# Sequential substitutions in a minibinder against a DUF3052 domain-containing protein

## Target and starting design

The target is a DUF3052 domain-containing protein from a Micrococcales bacterium, and the sequence used may be one domain of it. The binder is a 94-residue minibinder. Both the structures and the effects on binding described here are computed; none has been measured at the bench.

Target sequence: MHGASSWPLRRKHVSADAGSIDPEEAQRRASALHLDAGMTVQELNWDEDADPVIRSGIEAVIGGDLVDEDFDDVVDAVVMWWRDDDGDLVDGLVDAIGPLADHGVIWLMTPKPGREGHIESEDIADAAPTAGLQQTSTISAGSFWQGTRLVAPRSKR

Starting binder sequence: SIAEELLEAIERFLEVMEAGGAEPSPEFRRLVREAMRELRALAARGGGGRIEVSPEFKRALREVRLPPEATYAEKRDLRQARFQLWRLIRLAAQ

Predicted complex (target, then binder):
């Protein structure tokens, strides 16, 4: 019998109630991200408001767990959760680019219009090139979040 | 120095945790004391160069949560403080 967690209460190693999520539905929703099996995907700036379905779907697509901020090797893609009060978006994007492979992608997850923490599309469009990224598409990542695809240049020099 | 910036960021994180009502475990307290002792020693030596915090400290930092009664602003402040601390941890390791 395991003792009770000291803090936070009952939060296991995952952020969501993954037991209630249909894996095939999650994987179908994550297919819009165009990730591949075997990719290493880093998750940055996660918090309890992150969408559990898309997270589960990404893990199903790549066939492994998301790696977190302390992963110290090259990653194929980054999923970064960002709200308008999380700080300087350019700084966050530059930090995310560091371990990113050539031609890697960042999926910037931001609250949809009308939701708390929404970031105006023009602010994303301004921040991306300042960080050296090109915005290529935007998708729905559930009822609360949208994903903006940002790509690194062909060569990191 | 980067060691001094890390110390300041850790202190800010602890302040936000306490203000938000977090009750850190004895293990977290030990890890923080060890990290701060090492950083103070590095700062005192005028330490440049690469700084690596322990994997255990990084894991503990990632897992901190405020209690359910914490306000939105307190939760936001913790998220901001954690992000800045992680950014410095990664910069220091380069």
């Amino acid at each position: 019998m395991h003792g009770a967690s000291s803090w936070p209460l009952r939060r296991k190693h995952v952020s969501a109630d993954a037991g209630s999520i249909d894996p095939e539905e999650a994987q179908r929703r994550a297919s819009a991200l165009h990730l591949d099996a075997g990719m290493t995907v880093q998750e940055l700036n996660w918090d309890e408001d992150a969408d559990p379905v898309i997270r589960s779907g990404i893990e199903a697509v790549i066939g492994g767990d998301l790696v977190d901020e302390d992963f110290d090797d090259v990653v194929d893609a980054v999923v970064m959760w960002w709200r308008d009060d999380d700080g300087d978006l350019v700084d966050g994007l530059v930090d995310a680019i560091g371990p990113l492979a050539d031609h890697g992608v960042i999926w910037l997850m931001t609250p949809k219009p009308g939701r708390e923490g929404h970031i105006e599309s023009e602010d994303i469009a301004d921040a991306a090139p300042t960080a050296g990224l090109q915005q290529t598409s935007t998708i729905s990542a559930g009822s609360f979040w949208q994903g903006t695809r940002l790509v690194a240049p062909r060569s990191k020099r | 120095s980067i060691a001094e910036e890390l110390l300041e960021a850790i202190e800010r994180f602890l302040e936000v945790m306490e203000a938000g009502g977090a009750e850190p475990s004895p293990e977290f307290r030990r890890l923080v004391r060890e990290a701060m002792r090492e950083l103070r020693a590095l700062a005192a030596r005028g330490g440049g160069g690469r700084i690596e915090v322990s994997p255990e400290f990084k894991r503990a930092l990632r897992e901190v949560r405020l209690p359910p009664e914490a306000t939105y602003a307190e939760k936001r402040d913790l998220r901001q403080a954690r992000f800045q601390l992680w950014r410095l941890i990664r910069l220091a390791a380069q």

Residues are numbered along each chain as shown. The target sequence is rich in Asp and Glu, so much of its surface is likely to be negatively charged. The starting binder carries many Arg residues, several of them in its fourth helix, along with a few aromatic side chains. How it sits on the target is unclear: the model does not settle on a placement it can trust, so no starting contact can be assigned to a particular residue.

Each step below applies one or two substitutions to the working design, meaning the best design so far, and compares the result with it. A substitution is carried forward only if the variant becomes the new working design.

## Step 1: Ser25Gln + Glu63Leu

This step changes binder Ser25, in a loop, to Gln and binder Glu63, in the third helix, to Leu. The pair comes out behind in the prediction, and the starting design remains the working design. Neither the old nor the new side chains can be placed reliably against the target, so the contacts offer no explanation. The two changes were made together, and their effects cannot be separated.

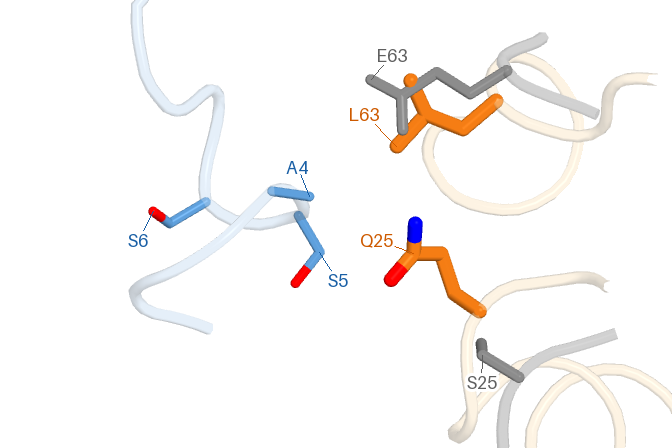
Close-up of Ser25Gln + Glu63Leu near target Ala4, Ser5 and Ser6, with the old side chains in gray, the new ones in orange and the target's residues in blue. In every panel, a dashed line is a polar contact in that particular model; the text counts only contacts that most of the models share.

## Step 2: Phe83Trp

Binder residue 83 lies in the fourth helix, where one aromatic side chain replaces another. The variant is predicted to bind more tightly than the starting design and becomes the working design. Phe83 had no dependable placement. Trp83 now rests against target Leu44, Asn45, Met80, Trp82, Gly92 and Asp95, and also hydrogen-bonds to Asp95. A likely reason is that Trp combines a broad aromatic surface with a polar ring nitrogen, which suits a site that is largely nonpolar but has an acid at its edge.

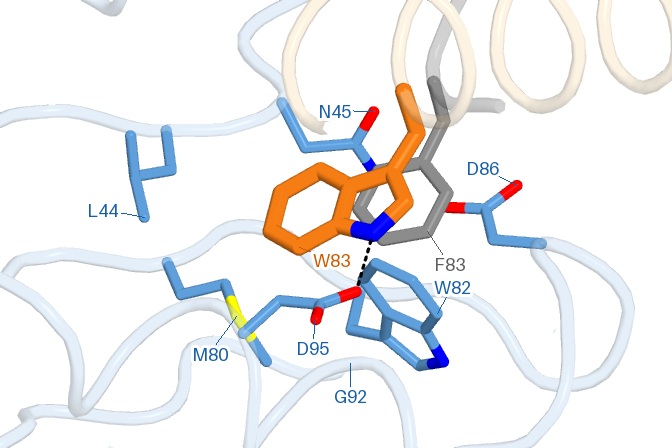
Close-up of Phe83Trp with target Leu44, Asn45, Met80, Trp82, Asp86, Gly92 and Asp95.

## Step 3: Arg90Val

Arg90 is near the end of the binder's fourth helix. Replacing it with Val is predicted to impair binding severely, so Arg90 stays. In the working design its side chain hydrogen-bonds to the backbone of target Asp95 and lies against target Pro99. With Val, the model no longer finds a trustworthy pose. Val has no polar side-chain group to replace the lost hydrogen bond, which may be part of the cause.

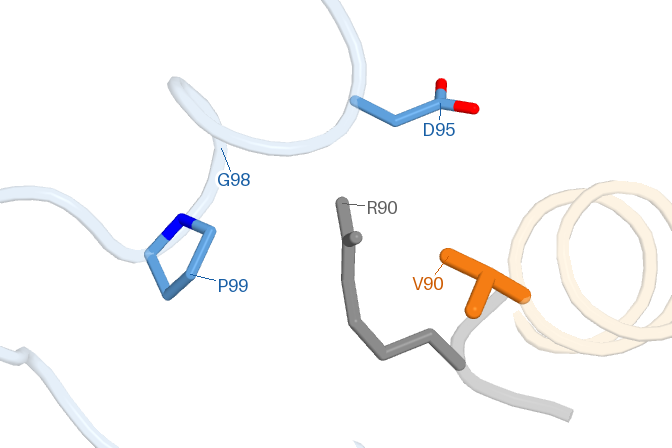
Close-up of Arg90Val with target Asp95, Gly98 and Pro99.

## Step 4: Gln80Leu

Binder Gln80, also in the fourth helix, becomes Leu, a side chain of similar size but without polarity. The variant falls far behind in the prediction, and the working design is unchanged. Gln80 hydrogen-bonds to the backbone of target Asp85 and touches target Asp86. Leu80 has no reliable placement. The loss is consistent with Leu being unable to make that hydrogen bond next to two acidic residues.

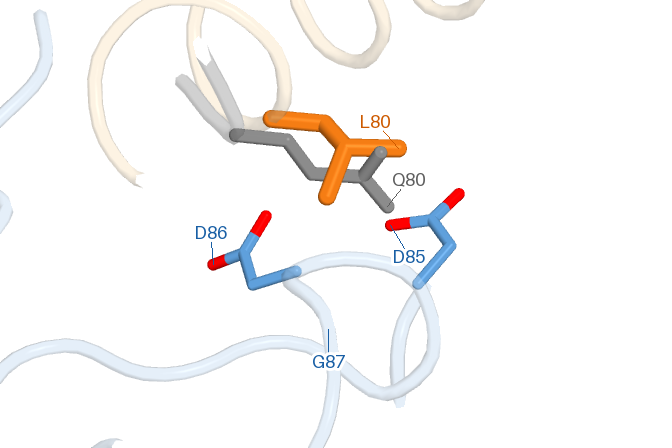
Close-up of Gln80Leu with target Asp85, Asp86 and Gly87.

## Step 5: Arg79Met

Next to residue 80, Arg79 is exchanged for Met, which is long and flexible but uncharged. Binding is predicted to be much weaker, and Arg79 is retained. The Arg forms salt bridges with target Asp47 and Asp86 and lies against both. It also contacts target Arg83, a like charge that is presumably less welcome. No dependable pose remains with Met. Losing the positive charge between two acids is the simplest explanation.

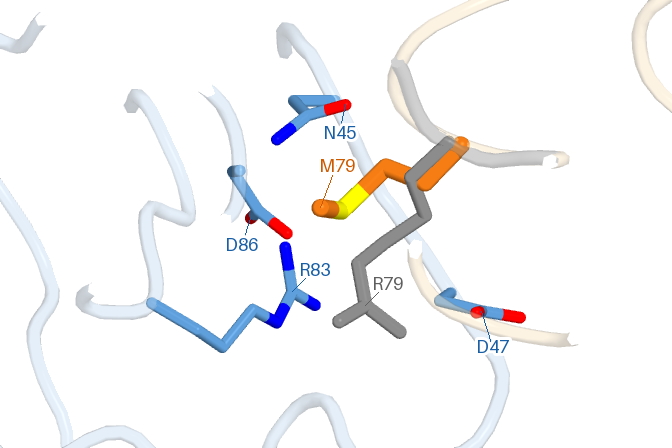
Close-up of Arg79Met, the variant laid onto the earlier design's pose, with target Asn45, Asp47, Arg83 and Asp86.

## Step 6: Arg79Gln

The same position is now given Gln, which is polar but neutral. This variant, too, is predicted to bind far more weakly, and the working design keeps Arg79. The contacts at stake are those of the previous step: the salt bridges to target Asp47 and Asp86, and the packing against those residues and target Arg83. Again the model finds no pose it can trust. Since Gln can still hydrogen-bond, the result suggests that polarity alone does not replace the positive charge here.

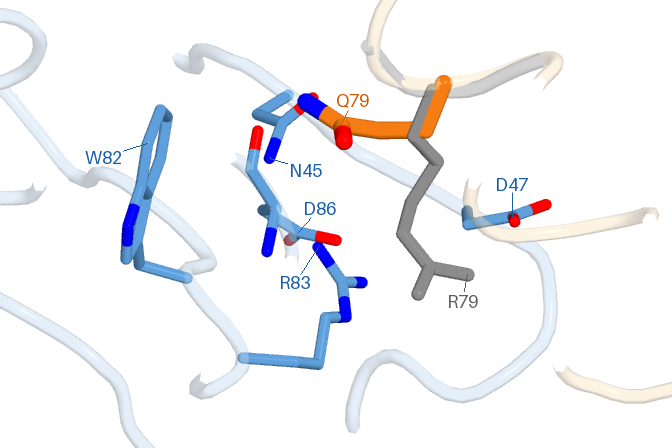
Close-up of Arg79Gln, the variant laid onto the earlier design's pose, with target Asn45, Asp47, Trp82, Arg83 and Asp86.

## Step 7: Glu18Arg + Lys75His

Two substitutions are made together: Glu18 to Arg in the binder's first helix, and Lys75 to His in the fourth. The pair comes out ahead in the prediction, and both changes are carried forward. Residue 18 makes no lasting contact with the target before or after. Lys75 made none either, but His75 lies against target Trp7, a plausible match between two aromatic rings. The binder also settles somewhat differently, and its Arg62 gains a salt bridge with target Glu69. No single-substitution variant tells us how much each change contributes.

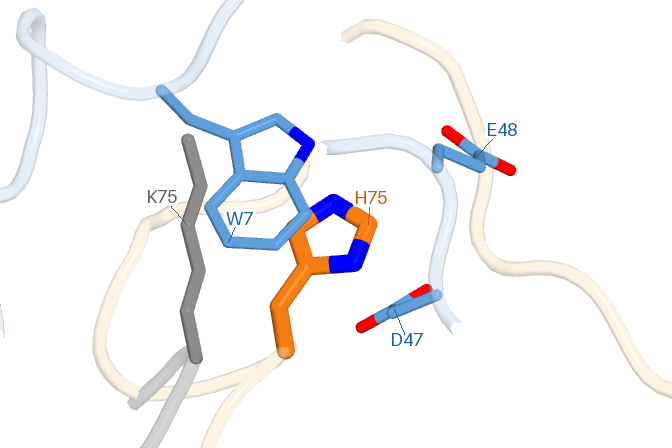
Close-up of Lys75His with target Trp7, Asp47 and Glu48.

## Step 8: Gln80Asp

Residue 80 is changed again, this time to the negatively charged Asp. The variant is predicted to bind more weakly, and Gln80 stays in the working design. The hydrogen bond to the backbone of target Asp85 disappears, leaving only a marginal contact with target Asp86. The pose moves, and binder Tyr72 comes to rest against target Asp85, but this does not make up for the loss. Repulsion between Asp80 and the nearby target acids is a reasonable inference.

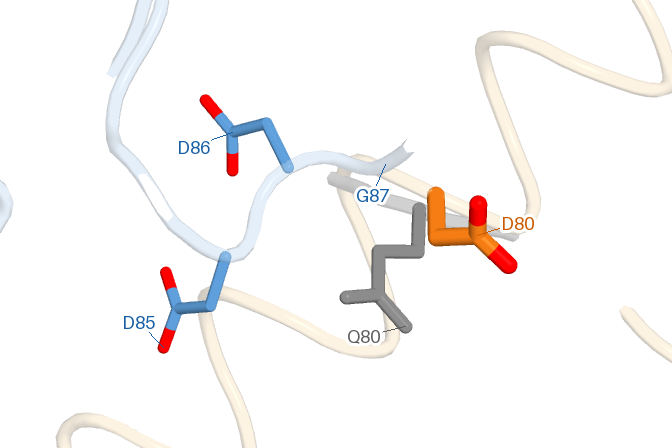
Close-up of Gln80Asp with target Asp85, Asp86 and Gly87.

## Step 9: Arg79Pro + Arg87Glu

Here two Arg residues of the fourth helix are replaced, one by Pro and the other by Glu. Binding is predicted to be much weaker, and neither change is kept. Arg79 holds its salt bridges with target Asp47 and Asp86, while Arg87 lies against target Asp95. The model can no longer place either new side chain with any certainty. Pro within a helix tends to disrupt it, which may contribute, but the pair cannot show what Arg87Glu does by itself.

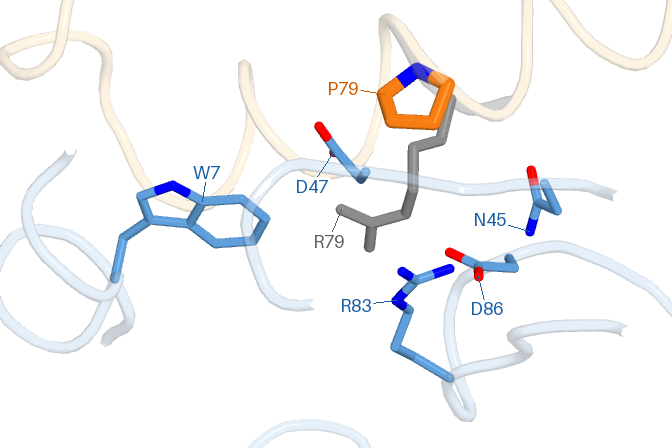
Close-up of Arg79Pro, the variant laid onto the earlier design's pose, with target Trp7, Asn45, Asp47, Arg83 and Asp86.

## Step 10: Gln80Arg

Now residue 80 receives a longer, positively charged side chain. The variant is predicted to improve binding, and Arg80 enters the working design. It keeps both interactions that Gln80 had, the hydrogen bond to the backbone of target Asp85 and the contact with target Asp86. The pose adjusts, and binder Arg62 exchanges its salt bridge with target Glu69 for one with target Asp70. A positive charge close to Asp85 and Asp86 probably helps, although the model shows no salt bridge from Arg80 itself.

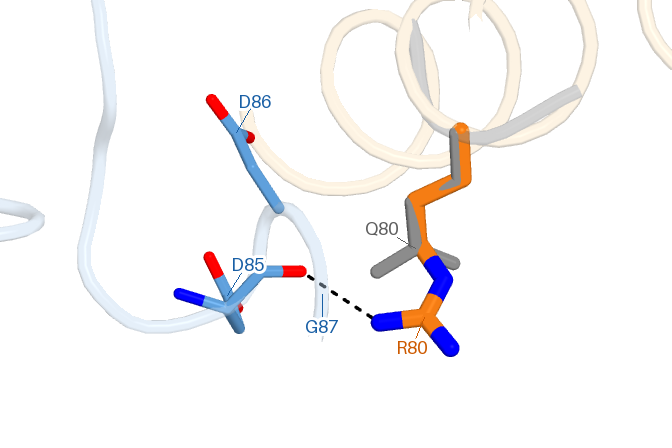
Close-up of Gln80Arg with target Asp85, Asp86 and Gly87.

## Step 11: Arg62Met + Trp86Asp

Arg62, in the third helix, becomes Met, and Trp86, in the fourth, becomes Asp. The double variant falls far behind in the prediction, and the working design is unchanged. Arg62 forms salt bridges with target Asp68 and Asp70. Trp86 lies against target Leu44, Glu69 and Asp95 and hydrogen-bonds to the backbone of Glu69. All of this is lost along with the reliable pose. An acidic side chain facing Glu69 and Asp95 seems a poor fit, but the pair does not reveal which change matters more.

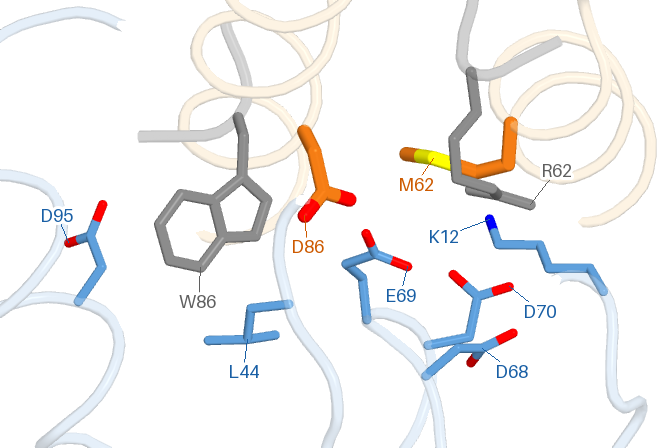
Close-up of Arg62Met + Trp86Asp with target Lys12, Leu44, Asp68, Glu69, Asp70 and Asp95.

## Step 12: Trp86Ala

Trp86 is tested alone, cut back to the small side chain of Ala. The variant comes out behind in the prediction, and Trp86 remains. The binder shifts, and Ala86 makes no lasting contact in place of the packing against target Leu44, Glu69 and Asp95 or the hydrogen bond to the backbone of Glu69. Ala is probably too small to fill the space Trp occupies.

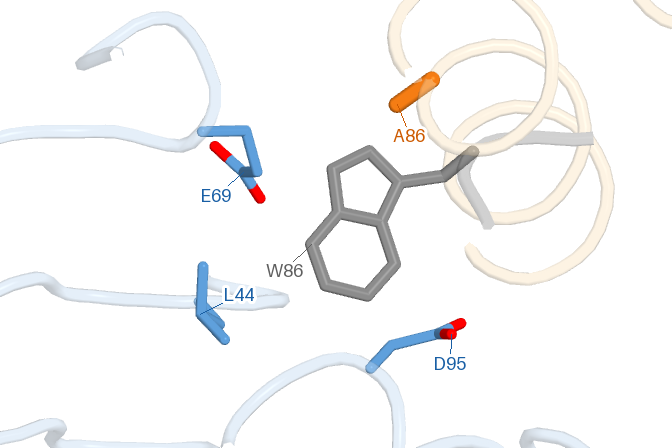
Close-up of Trp86Ala with target Leu44, Glu69 and Asp95.

## Step 13: Arg90Phe

A large aromatic side chain takes the place of Arg90. The predicted loss of binding is large, and Arg90 is kept. In the current pose, the Arg side chain hydrogen-bonds to the backbone of target Asp95. Phe90 cannot be placed with confidence. Like Val, Phe cannot form a side-chain hydrogen bond, so added bulk does not appear to be a substitute.

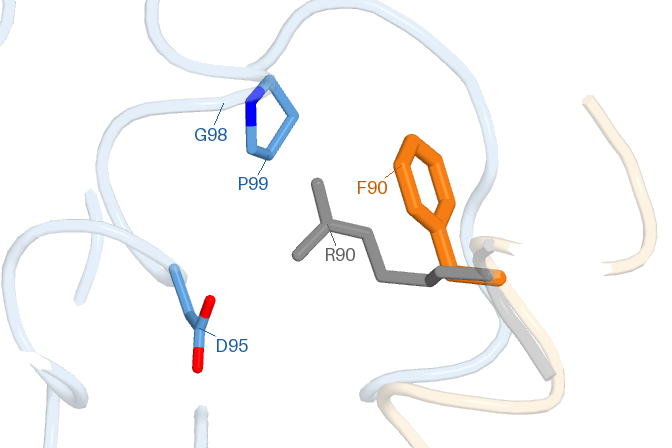
Close-up of Arg90Phe, the variant laid onto the earlier design's pose, with target Asp95, Gly98 and Pro99.

## Step 14: Arg62Ser + Arg76Asn

Two Arg residues give way to smaller, neutral side chains: Ser62 in the third helix and Asn76 in the fourth. The pair is predicted to bind far more weakly and is not carried forward. Ser62 makes no lasting contact. Asn76 still touches target Asp85 and hydrogen-bonds to it, but the salt bridge from Arg76 is gone. In the altered pose, binder Tyr72 and Arg80 also lose their hydrogen bonds at Asp85, and Trp86 leaves target Leu44. New contacts with target Asp70, a salt bridge from Lys58 and packing from Trp86, do not compensate. Weaker charge pairing may contribute, but the two changes cannot be told apart.

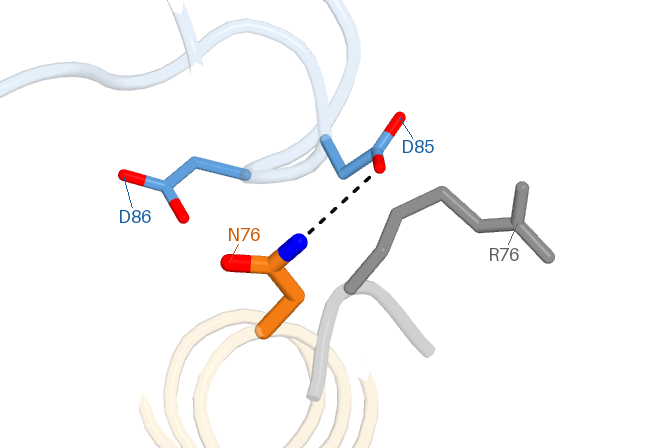
Close-up of Arg76Asn with target Asp85 and Asp86.

## Step 15: Arg12Ile

In the first helix, Arg12 becomes the nonpolar Ile. Binding is predicted to be much weaker, and Arg12 stays. This is puzzling at first sight, since Arg12 has no lasting contact with the target, whereas Ile12 lies against target Trp7. The pose changes as well, and binder Arg62 loses its salt bridge with target Asp70. These contacts do not fully explain so large a drop.

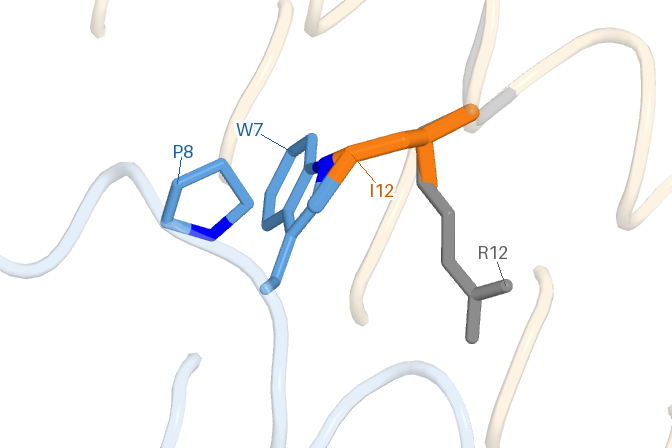
Close-up of Arg12Ile, the old binder laid onto the new pose, with target Trp7 and Pro8.

## Step 16: Arg62Tyr

Arg62 is now replaced by Tyr, without any other change. The variant is predicted to bind more tightly, and Tyr62 becomes part of the working design. The salt bridges to target Asp68 and Asp70 give way to packing against target Glu69 and Asp70. As the pose shifts, binder Tyr72 touches target Asp85 and Trp83 rests against target Met80. On the other side of the ledger, Lys58 no longer lies against Asp70, and Trp86 loses its hydrogen bond to the backbone of Glu69. It may be that the aromatic surface of Tyr is worth more here than the charge of Arg.

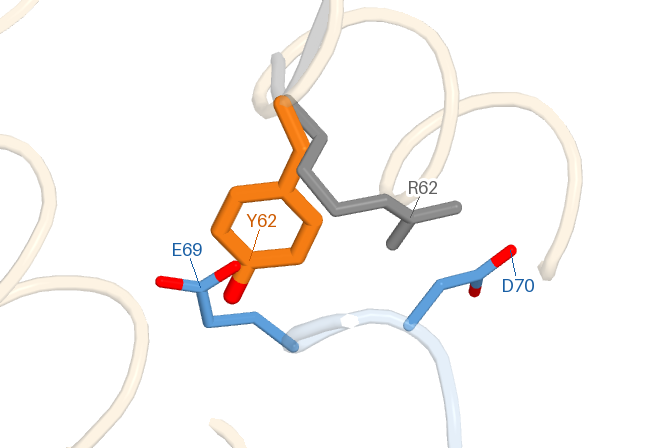
Close-up of Arg62Tyr, the old binder laid onto the new pose, with target Glu69 and Asp70.

## Step 17: Lys58Ser + Arg80Leu

Two positive side chains are removed, Lys58 from the third helix and Arg80 from the fourth. The double variant comes out behind in the prediction, and both original residues are retained. Lys58 forms salt bridges with target Asp70 and Asp72 and hydrogen-bonds to the backbone of Asp70; Ser58 keeps only a hydrogen bond to Asp70. Leu80 still touches target Asp86 but loses the hydrogen bond to the backbone of Asp85. Binder Trp86 regains its hydrogen bond to the backbone of Glu69, and Arg87 gains a salt bridge with Asp95, yet the balance remains unfavorable. Less positive charge facing these acids is a likely factor, with the shares of the two changes unknown.

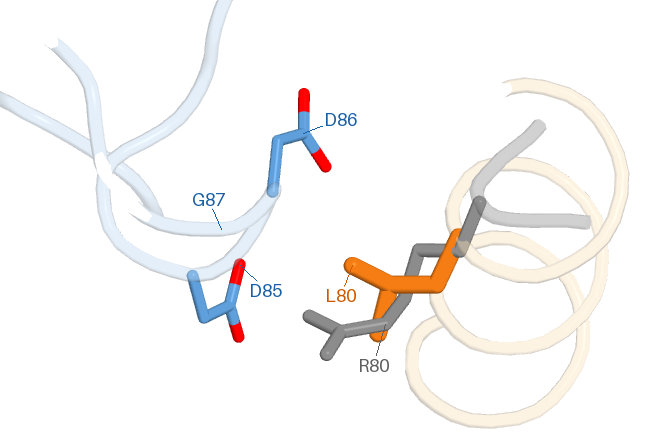
Close-up of Arg80Leu with target Asp85, Asp86 and Gly87.

## Step 18: Tyr72Arg + Trp83Arg

Two aromatic residues of the fourth helix are both changed to Arg. The pair is predicted to impair binding severely, and neither change is adopted. Tyr72 touches target Trp7, Asp85 and Glu116 and hydrogen-bonds to Asp85. Arg72 instead forms salt bridges with target Asp84 and Asp85 and still contacts Glu116. Trp83 loses its broad packing; Arg83 lies against target Trp82 and hydrogen-bonds to Asn45 and to the backbone of Asp86. The new polar contacts evidently do not offset the loss in the model, perhaps because so much aromatic surface is gone.

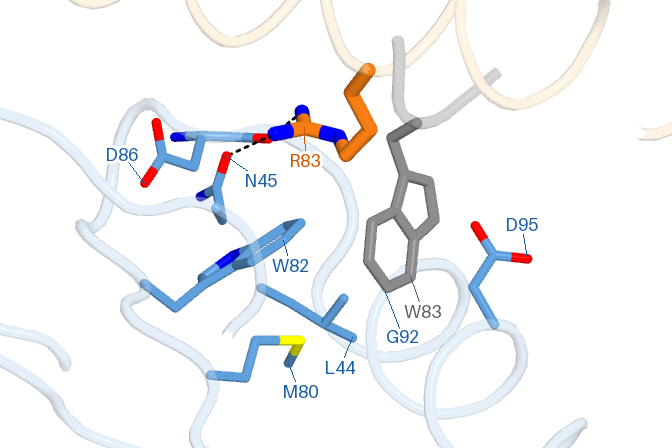
Close-up of Trp83Arg with target Leu44, Asn45, Met80, Trp82, Asp86, Gly92 and Asp95.

## The best design

The overall best is the design reached with Arg62Tyr. It carries five substitutions relative to the start: Glu18Arg, Arg62Tyr, Lys75His, Gln80Arg and Phe83Trp. It is predicted to bind far more tightly than the starting design, and its modelled pose is confident.

Best binder sequence: SIAEELLEAIERFLEVMRAGGAEPSPEFRRLVREAMRELRALAARGGGGRIEVSPEFKRALYEVRLPPEATYAEHRDLRRARWQLWRLIRLAAQ

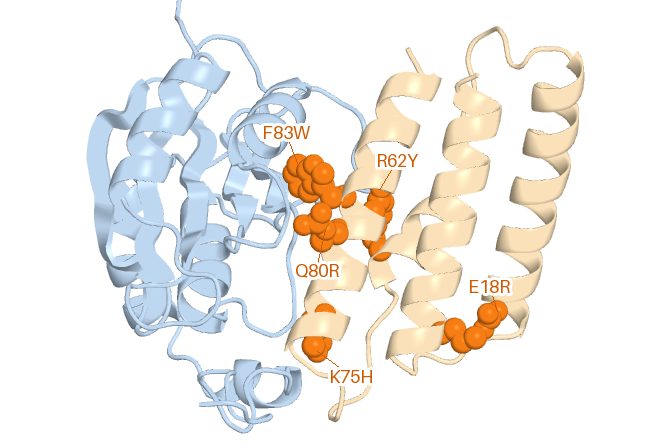
The whole complex, with the target in pale blue, the binder in pale orange and the side chains that differ from the start shown as orange spheres.

## What this target wants from a binder

The predictions favor a fourth helix that combines aromatic packing with positive charge, supported by the third helix. At position 83, Trp is the best choice tried, spread over target Leu44, Met80, Trp82 and their neighbors. Position 86 also favors Trp, since Ala alone weakens the predicted binding. Tyr at position 62 does better than Arg, against target Glu69 and Asp70. Tyr72 and His75 both lie against target Trp7, but neither was tested alone, so their individual value is less certain.

Positive charge matters most clearly at position 79, where Arg sits between target Asp47 and Asp86 and neither Met nor Gln replaces it. Position 80 needs a side chain that can hydrogen-bond to the backbone of target Asp85; Arg is preferred over Gln, and Asp and Leu fare worse. Arg is also favored at position 90 over Val and Phe. Its hydrogen bond to the backbone of target Asp95 appears in earlier poses, while the best design shows only its contact with target Pro99. Lys58 and Arg76 sit well beside acidic residues, though the evidence for each comes from paired changes.

What the predictions advise against is negative charge facing target Asp85 and Asp86, and nonpolar replacements for the Arg residues at positions 79, 80 and 90. Adding positive charge everywhere is no remedy either: Arg62 gives way to Tyr with a predicted gain, and turning Tyr72 and Trp83 into Arg together is costly. Finally, Arg12 is best left alone, even though its contacts do not show why.